The most distinctive feature of this binding site was a tyrosine, the only one there, carried on a loop of the target, a DUF2203 domain-containing protein from Planctomycetota. The binder was a small designed protein of three helices. Every structure and every outcome described here was computed by a model, and none has been tested at the bench.

Target sequence: MVHAIDNGNDASIEPVKLFTPSAATRMLPLIRRIVVDITRLNESIEAQRDQLAGVDSIDSISDDVHYRDELTDMRASLADDELTLARCVAELTSLGVSIHHPIDGSVDFPAIMNRRPVHLCWSPGEESVSHWHEMQSESKSEPRARQKIDPTKFGVESLN

Starting design: EEEEERRRSYYDYKRRKFLKRYARVTIRILRDYGDDVDPDIIKPLEKTLDEVFEIDDDDDDGSDDDRDPIDFLMDPLFKKLNSLLRKIAKKQA

Predicted complex (target, then binder):
């Protein structure tokens, strides 16, 4: 898919980065660090959402002026953390890597297998990028089946 | 490396700040709306929260686990606060 659009002269056009299994595995030291930050932020954000929901469930509190400023500050802090998480996710995207949703620490790397696009995938705790799955279907009702990588299928181009 | 450490310090600071606010709001709710909540339960919780949030993280030597000592002490405390808050919400419903 071409990203080049006449939207002002962008100094660079970023093509879709394609990975071999070995190239993806070599990135894991960096990817792990980013994923740790993403998962820690996501867990904290989920906990903050639950805590605010608990306070909000008390009907008389939301109208009480004695609580309003503090609740406003807490909601603003949560929104700021959500922006920070988005920036961490964007850091992955700038490397050509995408985070799974819902966030569980798993990531996808675009690749070509037998001349067709697939995703290599990695989950926390795995030592290497050792699995792949089909591209996301138009219907999200179908689970993505992870399959073991056969290096010979990722082709001649990876030898560079 | 130094940027990664600064970033995680900032995340920890933000989480601690949010938790402190949540604890203060929740204790106030328990006092204002917790007619059924035993005052003998609330006072020790409030005292413990005041002590926990006064503890300096710089005294932590990173001993036995990767967790911030404040987070370890706070987990059971916040579970208790969450539980008491849910009880009040059920009564109002």
């Amino acid at each position: 898919m071409v990203h080049a659009i006449d939207n002002g002269n962008d100094a660079s056009i970023e093509p879709v980065k394609l990975f071999t299994p070995s190239a993806a595995t070599r990135m894991l030291p960096l990817i792990r660090r980013i994923v740790v930050d993403i998962t820690r932020l996501n867990e904290s954000i989920e906990a903050q959402r639950d805590q605010l929901a608990g306070v909000d469930s008390i009907d008389s509190i939301s109208d009480d002026v004695h609580y309003r400023d503090e609740l406003t500050d807490m909601r603003a802090s949560l929104a700021d953390d959500e922006l920070t998480l988005a920036r961490c996710v964007a850091e992955l995207t700038s490397l050509g890597v995408s985070i799974h949703h819902p966030i569980d620490g798993s990531v996808d790397f675009p690749a070509i297998m037998n001349r067709r696009p697939v995703h290599l995938c990695w989950s926390p705790g795995e030592e290497s990028v050792s699995h792949w799955h089909e591209m996301q279907s138009e219907s999200k009702s179908e689970p993505r089946a992870r399959q073991k990588i056969d290096p010979t299928k990722f082709g001649v181009e990876s030898l560079n | 490396e130094e940027e990664e450490e600064r970033r995680r310090s900032y995340y920890d600071y933000k989480r601690r700040k949010f938790l402190k606010r949540y604890a203060r709001v929740t204790i106030r709710i328990l006092r204002d709306y917790g007619d059924d909540v035993d005052p003998d339960i609330i006072k020790p919780l409030e005292k413990t929260l005041d002590e926990v949030f006064e503890i300096d993280d710089d005294d932590d030597d990173g001993s036995d686990d990767d967790r911030d000592p404040i987070d370890f002490l706070m987990d059971p405390l916040f579970k208790k606060l969450n539980s008491l808050l849910r009880k009040i919400a059920k009564k109002q419903a």

That tyrosine, Y67 of the target, lay in a greasy patch with the target's V55, I58 and I61, and the binder's I29 reached all four. Further along the binder's first helix, F18 sat against the target's Q48, Q51, L52 and M74. Basic binder residues, among them R7, R8, K14 and R21, faced target acids such as D37, D80, D81, E70 and D73. The third helix added contacts to the target's V55, S57 and I58. In what follows, "the template" is the best design so far, beginning with the starting design, and each mutant was compared with it.

## Mutant 1: Y11W/K14R/D32H/F78Y

Scored Y11W/K14R/D32H/F78Y. Verdict: a predicted loss, and the template stayed as it was. On the first helix, W11 kept the old tyrosine's contacts with the target's D37, L41 and T84. R14 held its salt bridge to the target's D81 but exchanged the one to D80 for a hydrogen bond to S77. D32 had hydrogen-bonded to the target's Y67, and H32 hardly reached it. F78, on the third helix, had been marginal, and Y78 made no lasting contact. The lost bond to Y67 may have contributed, but the four replacements were not separated.

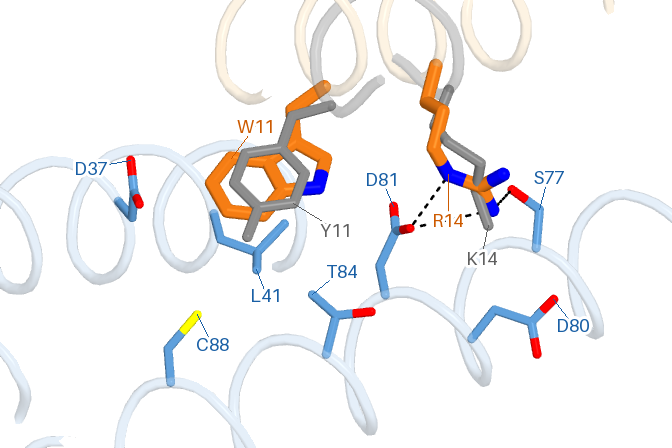
Close-up of Y11W and K14R, with the old side chains in gray, the new ones in orange and the target's residues, including D37, L41, S77, D80 and D81, in blue. Dashes in these pictures mark polar contacts in a single prediction; the text counts only contacts that most of the models share.

## Mutant 2: Y22F

With Y22F applied, binding to the target was presumably reduced, so the template did not change. The replacement removed only a hydroxyl from the middle of the first helix. F22 still lay against the target's Q51, V55 and M74, just as Y22 had. Elsewhere, the binder's I29 lost a backbone hydrogen bond to Y67, and Q92 lost its bond to the backbone of D59. The direct contacts therefore did not explain the result; perhaps this partly polar spot suited an aromatic ring that also carried a polar group.

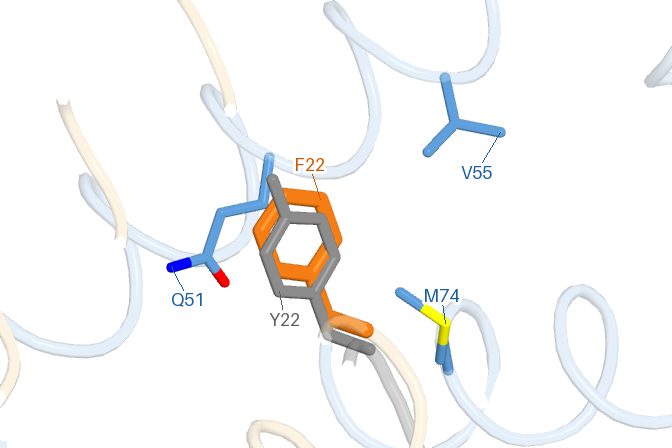
Close-up of Y22F beside the target's Q51, V55 and M74.

## Mutant 3: Y10E/Y11Q/V25L/Y33K

The Y10E/Y11Q/V25L/Y33K variant's affinity probably stayed level with that of the template, which was retained. All four positions were on the first helix. E10 lost a marginal contact with the target's D80, and Q11 kept only a faint hold on L41 and T84. L25 still met V55 and Y67, but touched L71 where V25 had touched E70. Y33 had lain against I61 and Y67 and hydrogen-bonded to D64; K33 kept I61 and bonded to S60 instead. Losses and gains may have offset one another, though the grouped test could not show which mattered.

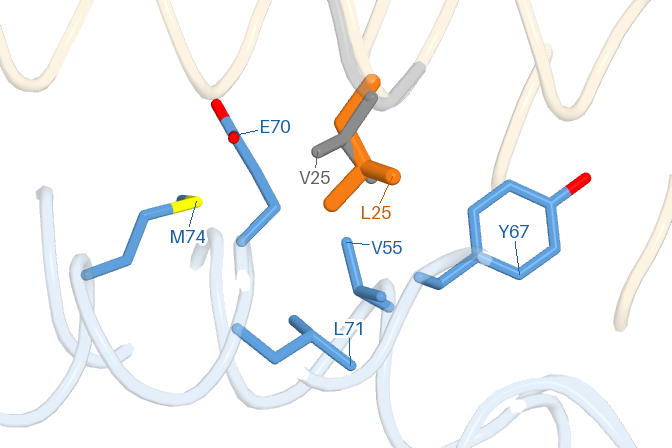
Close-up of V25L near the target's V55, Y67, E70, L71 and M74.

## Mutant 4: Y33R

Checked in silico, Y33R looked like a binder upgrade, and it was carried forward into the template. Position 33 sat near the end of the first helix, opposite the target's loop. Y33 had rested on I61 and Y67 and hydrogen-bonded to D64. R33 kept I61 and formed a hydrogen bond to the backbone of D59. The gain was predicted even though the binder's R28 and I29 lost backbone hydrogen bonds to Y67. A likely reason was charge: a basic side chain suited a loop containing the acids D59 and D64.

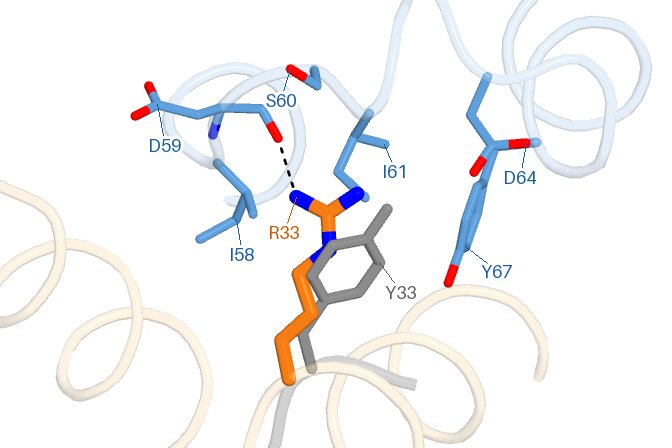
Close-up of Y33R with the target's I58, D59, S60, I61, D64 and Y67.

## Mutant 5: V25I

The short version for V25I: likely no change in binding, and the template was kept. V25, in the middle of the first helix, had touched the target's V55, Y67 and E70. The slightly longer I25 kept Y67 and E70 and traded V55 for L71, while the binder's R21 lost its contact with D73. One aliphatic side chain had replaced another, so the surface it offered the target was probably much the same.

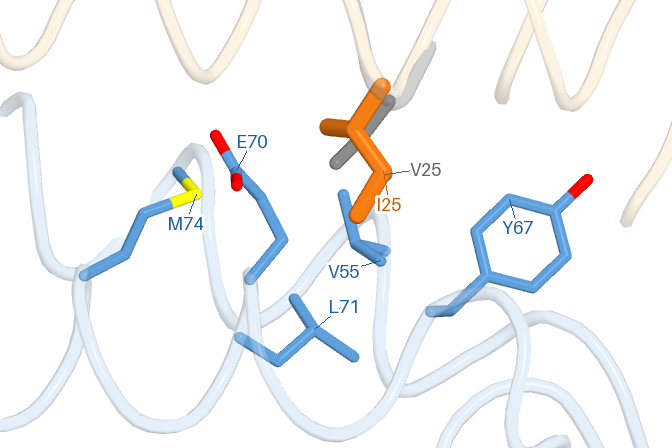
Close-up of V25I near the target's V55, Y67, E70, L71 and M74.

## Mutant 6: L19F/R21K/Y22K/I29T

Binding of this binder to the target, given L19F/R21K/Y22K/I29T, was predicted to drop sharply, and the template was unchanged. In the template, R21 formed salt bridges with the target's E70 and D73, Y22 covered Q51, V55 and M74, and I29 lay on I61 and Y67. L19 made only slight contact with Q51. The mutant gave no dependable predicted arrangement, so its new contacts could not be read. Putting a charge at 22 and a smaller, more polar residue at 29 probably cost greasy contact, but no single replacement could be blamed.

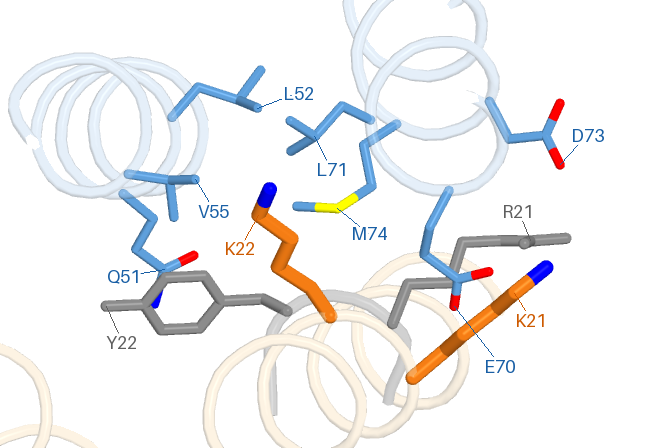
Close-up of Y22K and R21K laid onto the earlier design's pose, with the target's Q51, L52, V55, E70, L71, D73 and M74.

## Mutant 7: F18I

Scored F18I. Verdict: a predicted loss, leaving the template in place. F18 had filled a space on the first helix against the target's Q48, L52 and M74. I18 kept only Q48. Gains by the binder's I29 at V55 and by F78 at Q51 did not make up for this, and salt bridges from E4 to R33 and from R8 to D37 also disappeared. The smaller side chain, without an aromatic ring, probably left the greasy L52 and M74 poorly covered.

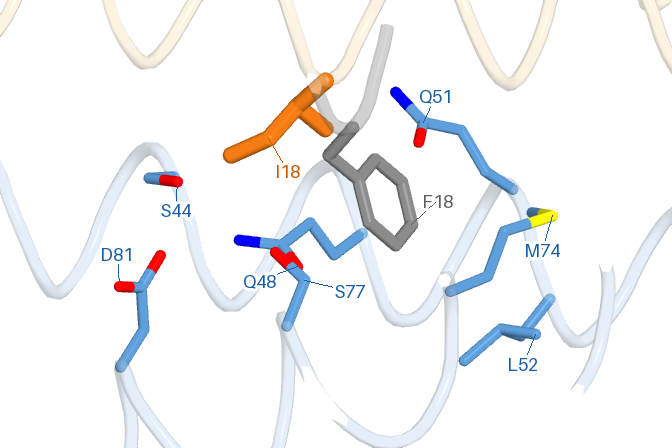
Close-up of F18I near the target's S44, Q48, Q51, L52 and M74.

## Mutant 8: L19Q/I41L/F72A/I88L

With L19Q/I41L/F72A/I88L applied, binding to the target was presumably enhanced, and all four replacements entered the template. Only position 88, on the third helix, clearly met the target, and L88 rested on I58 as I88 had. Q19 gave up a slight contact with Q51, while positions 41 and 72 touched nothing on the target before or after. The binder's A89 gained S57, but R21, Y22 and V25 each lost a contact. The interface did not explain the improvement, and no replacement could be credited alone.

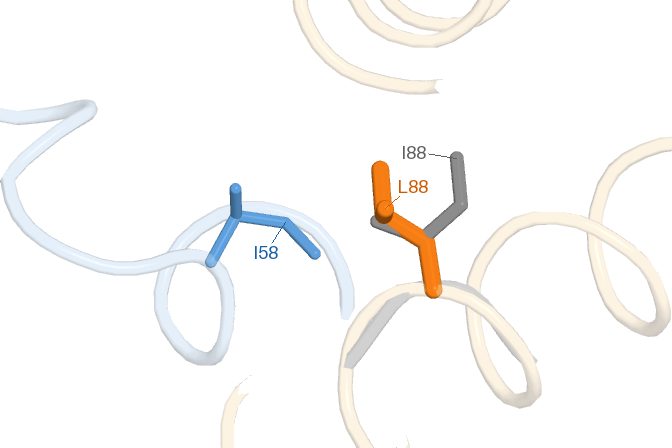
Close-up of I88L against the target's I58.

## Mutant 9: K90A

The K90A variant's affinity probably stayed level with that of the template, which was kept. K90 sat on the third helix but made no lasting contact with the target, and neither did A90. Removing a positive charge there changed nothing listed at the interface. The simplest inference was that this side chain lay too far from the target to matter much.

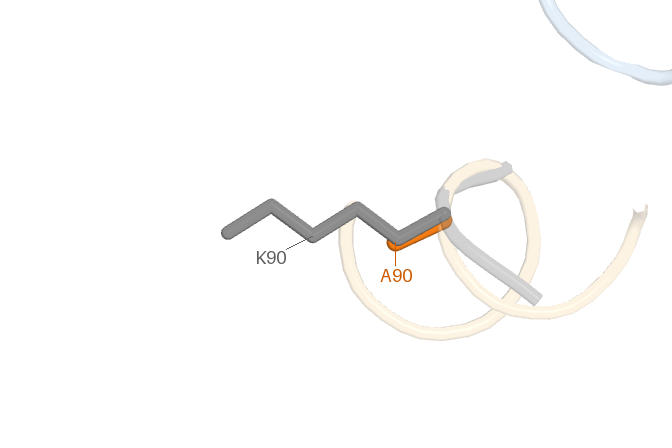
Close-up of K90A, with no target residue close enough to be drawn.

## Mutant 10: F18Y

Checked in silico, F18Y looked like a binder downgrade, and the template stood. The replacement added a hydroxyl to the ring that faced the target's Q48, L52 and M74. Y18 kept Q48 and M74 and gained a hydrogen bond to the backbone of Q48, but it lost L52. The new bond evidently did not compensate in the prediction. A polar group probably fitted poorly beside the greasy part of this pocket.

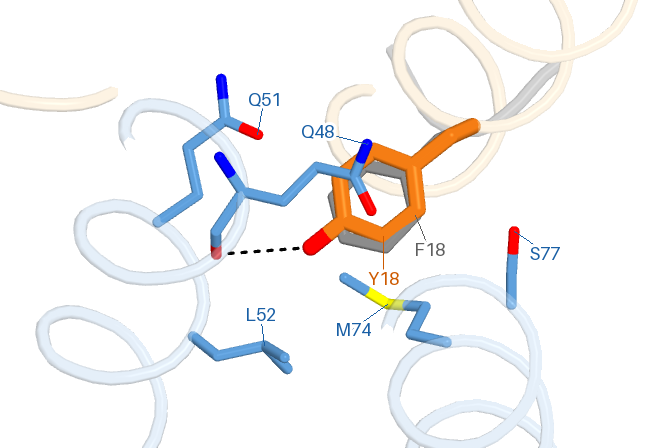
Close-up of F18Y near the target's Q48, Q51, L52, M74 and S77.

## Mutant 11: R15I/F18L/D66P/L88F

The short version for R15I/F18L/D66P/L88F: likely much worse binding, with the template untouched. Before the change, R15 lay against the target's S44, F18 against Q48, L52 and M74, and L88 against I58. D66, in a binder loop, came only marginally near R40. The model gave no trustworthy pose for the mutant, so the new contacts remained unknown. Loss of the aromatic ring at 18 was one plausible contributor, but the other three replacements could not be separated from it.

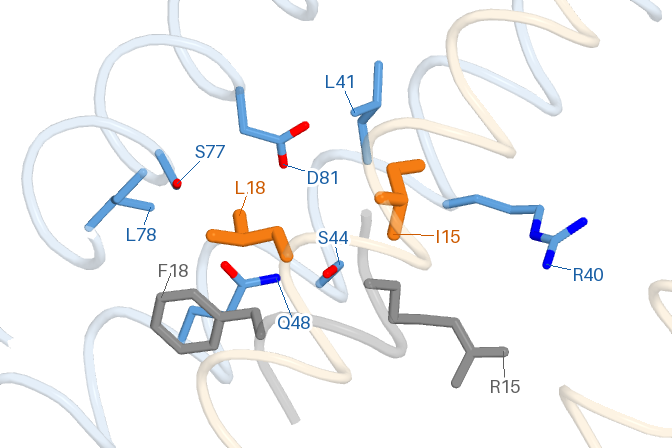
Close-up of F18L and R15I, with the target's R40, L41, S44, Q48, S77, L78 and D81.

## Mutant 12: F18Y/I29Q/D32N/F78I

Binding of this binder to the target, given F18Y/I29Q/D32N/F78I, was predicted to drop sharply, and the template remained. Y18 again bonded to the backbone of the target's Q48 and lost L52. I29 had covered V55, I58, I61 and Y67; Q29 lost I61 but formed hydrogen bonds to Y67 and to the backbone of V55. N32 gave up D32's bond to Y67 and touched I61, while position 78 stayed marginal. R33 also lost its bond to the backbone of D59. A polar side chain at 29 probably suited the greasy patch poorly, although the grouped test left this unproven.

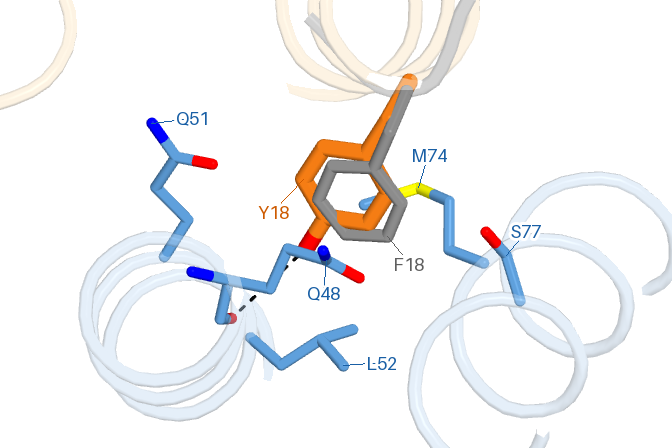
Close-up of F18Y in this mutant, with the target's Q48, Q51, L52, M74 and S77.

## Mutant 13: F18W

Scored F18W. Verdict: neutral by prediction, so the template was not replaced. W18 kept all of F18's contacts with the target's Q48, L52 and M74, and added L78 and a hydrogen bond to Q51. The binder's V25 and I29 also gained contacts with Y67. These additions brought no predicted advantage. The broad, mostly greasy ring probably covered the same surface as phenylalanine, including the L52 that both weaker single replacements at this position had lost.

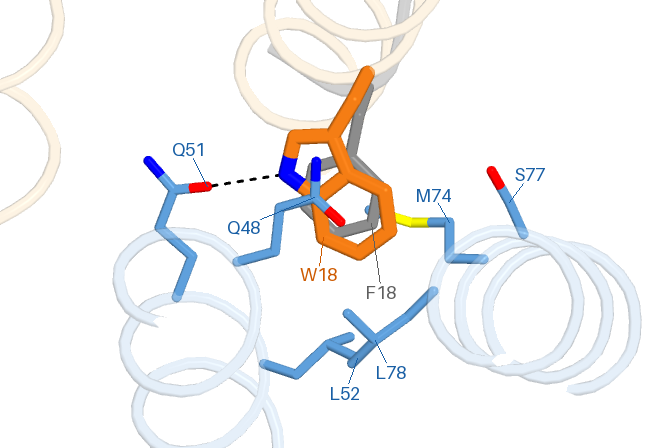
Close-up of F18W near the target's Q48, Q51, L52, M74, S77 and L78.

## Mutant 14: Y11F

With Y11F applied, binding to the target was presumably maintained, and the template was kept. On the first helix, F11 touched the target's D37, L41 and T84 exactly as Y11 had, and the binder's K14 gained a hydrogen bond to S77. The tyrosine had made no hydrogen bond of its own in the template, so its hydroxyl was probably dispensable.

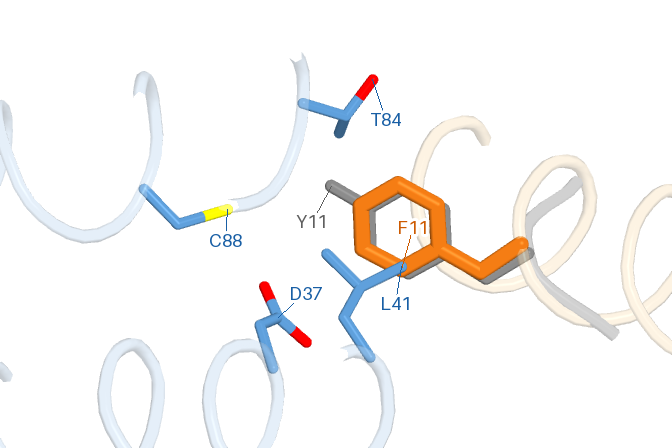
Close-up of Y11F with the target's D37, L41, T84 and C88.

## Mutant 15: R7A

The R7A variant's affinity probably sank below that of the template, which was retained. R7, near the start of the first helix, had formed salt bridges with the target's D37 and E91, and A7 reached neither. The neighboring R8 also lost its salt bridge to D37 and its hydrogen bond to the backbone of R33. The binder's D12 gained a salt bridge with R40, but this did not offset the loss. Removing a positive charge that faced two acids was the likely cause.

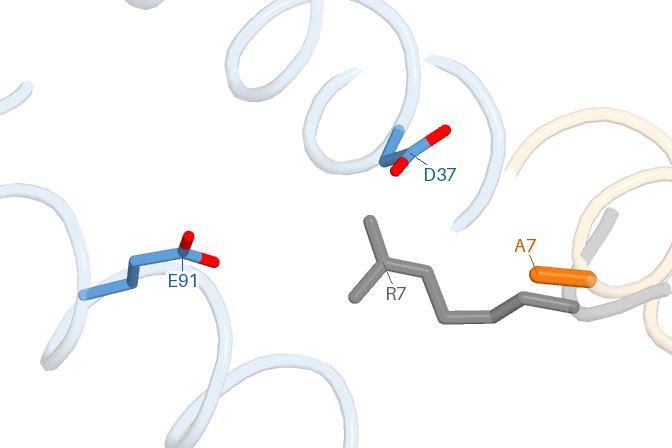
Close-up of R7A with the target's D37 and E91.

## Mutant 16: R8L/Y22W/R24H/D32E

Checked in silico, R8L/Y22W/R24H/D32E looked like a wash, and the template did not change. R8 had bridged to the target's D37 while sitting close to the like-charged R40; L8 lay on V36 and R40 instead. W22 kept Q51, exchanged V55 for M74 and bonded to the backbone of Q51. H24 lost a faint contact with E70, whereas E32 preserved D32's hydrogen bond to Y67. Losing the bridge at 8 may have been balanced by relief from R40's charge, but the grouped test could not confirm it.

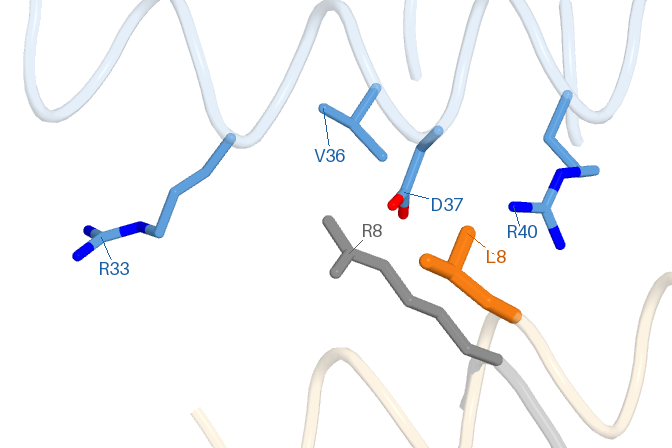
Close-up of R8L with the target's R33, V36, D37 and R40.

## Mutant 17: D12A

The short version for D12A: likely no change in binding, and the template was kept. D12 belonged to the first helix but made no lasting contact with the target in the template, and A12 made none either. Although D12 had reached R40 in some other mutants, it did not do so here, so there was probably little to lose.

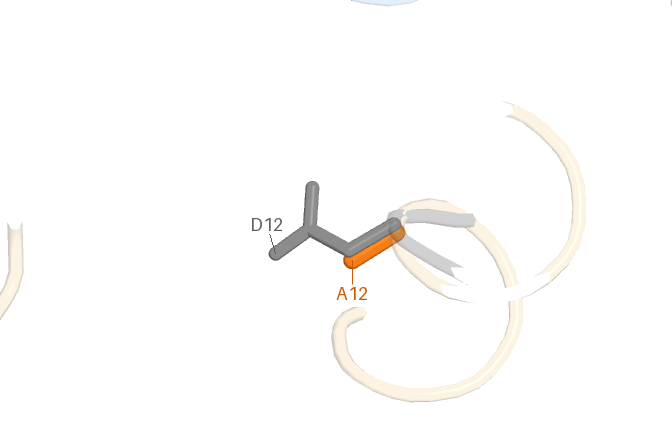
Close-up of D12A, with no target residue close enough to be drawn.

## Mutant 18: D57K

Binding of this binder to the target, given D57K, was predicted to stay level, and the template remained. D57 lay on the second helix, away from the target, and K57 was equally remote. Even a reversal of charge altered no listed contact, probably because the side chain was too distant to act strongly on the target.

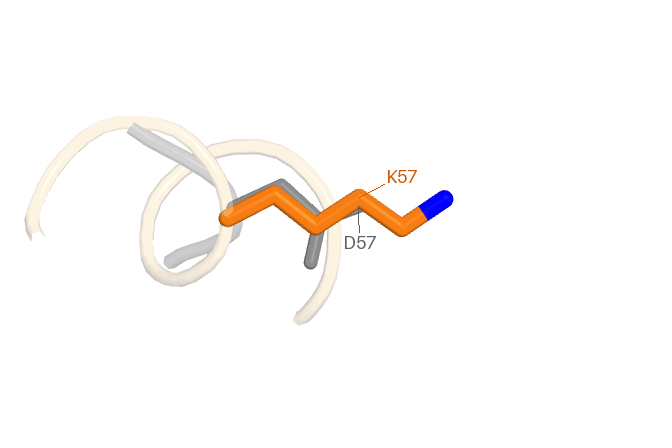
Close-up of D57K, with no target residue close enough to be drawn.

## The best design

The best design by prediction was the starting sequence with Y33R and L19Q/I41L/F72A/I88L. In its final predicted pose, R33 bonded to the backbone of the target's D59 and also formed a salt bridge with D64.

Final design: EEEEERRRSYYDYKRRKFQKRYARVTIRILRDRGDDVDPDLIKPLEKTLDEVFEIDDDDDDGSDDDRDPIDALMDPLFKKLNSLLRKLAKKQA

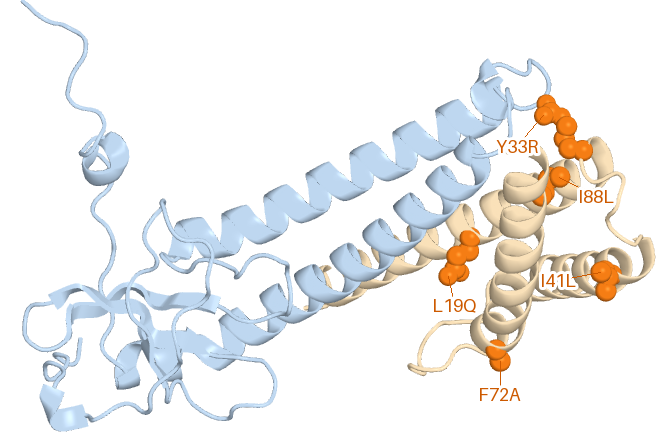
The whole final complex, with the target in pale blue, the binder in pale orange and the side chains that differ from the start as orange spheres.

## What this target wanted from a binder

The predictions favored a first helix that placed greasy and basic side chains in register with the target's own patches. Position 18 wanted a broad, mostly nonpolar aromatic ring against Q48, L52 and M74: phenylalanine and tryptophan ranked alike, while isoleucine and tyrosine each ranked lower alone. Position 22 favored tyrosine over phenylalanine, and tryptophan appeared there in a group that held level. At 11, tyrosine and phenylalanine were interchangeable. At 25, valine and isoleucine were too, and leucine was tolerated within a group.

Charge mattered at the edges. Arginine at 7 was favored opposite D37 and E91, and arginine at 33 was favored beside the loop acids D59 and D64. Basic residues at 14 and 21 also faced acids, but they were changed only in groups, so their individual worth stayed uncertain. Position 8 was less clear still, since leucine there formed part of a neutral group.

Around Y67, the predictions leaned towards isoleucine at 29 and an acid at 32. Both polar replacements at 29 belonged to much weaker groups, as did asparagine at 32, while glutamate at 32 kept the bond to Y67 in a neutral group. These remained leanings, not isolated effects.

The clearest things to avoid were shrinking the ring at 18 or adding a hydroxyl to it, and removing the charge at 7. Changing several contact positions at once was often costly, though not always. Positions 12, 57 and 90 tolerated the single replacements tried, which made them reasonable places to adjust other properties.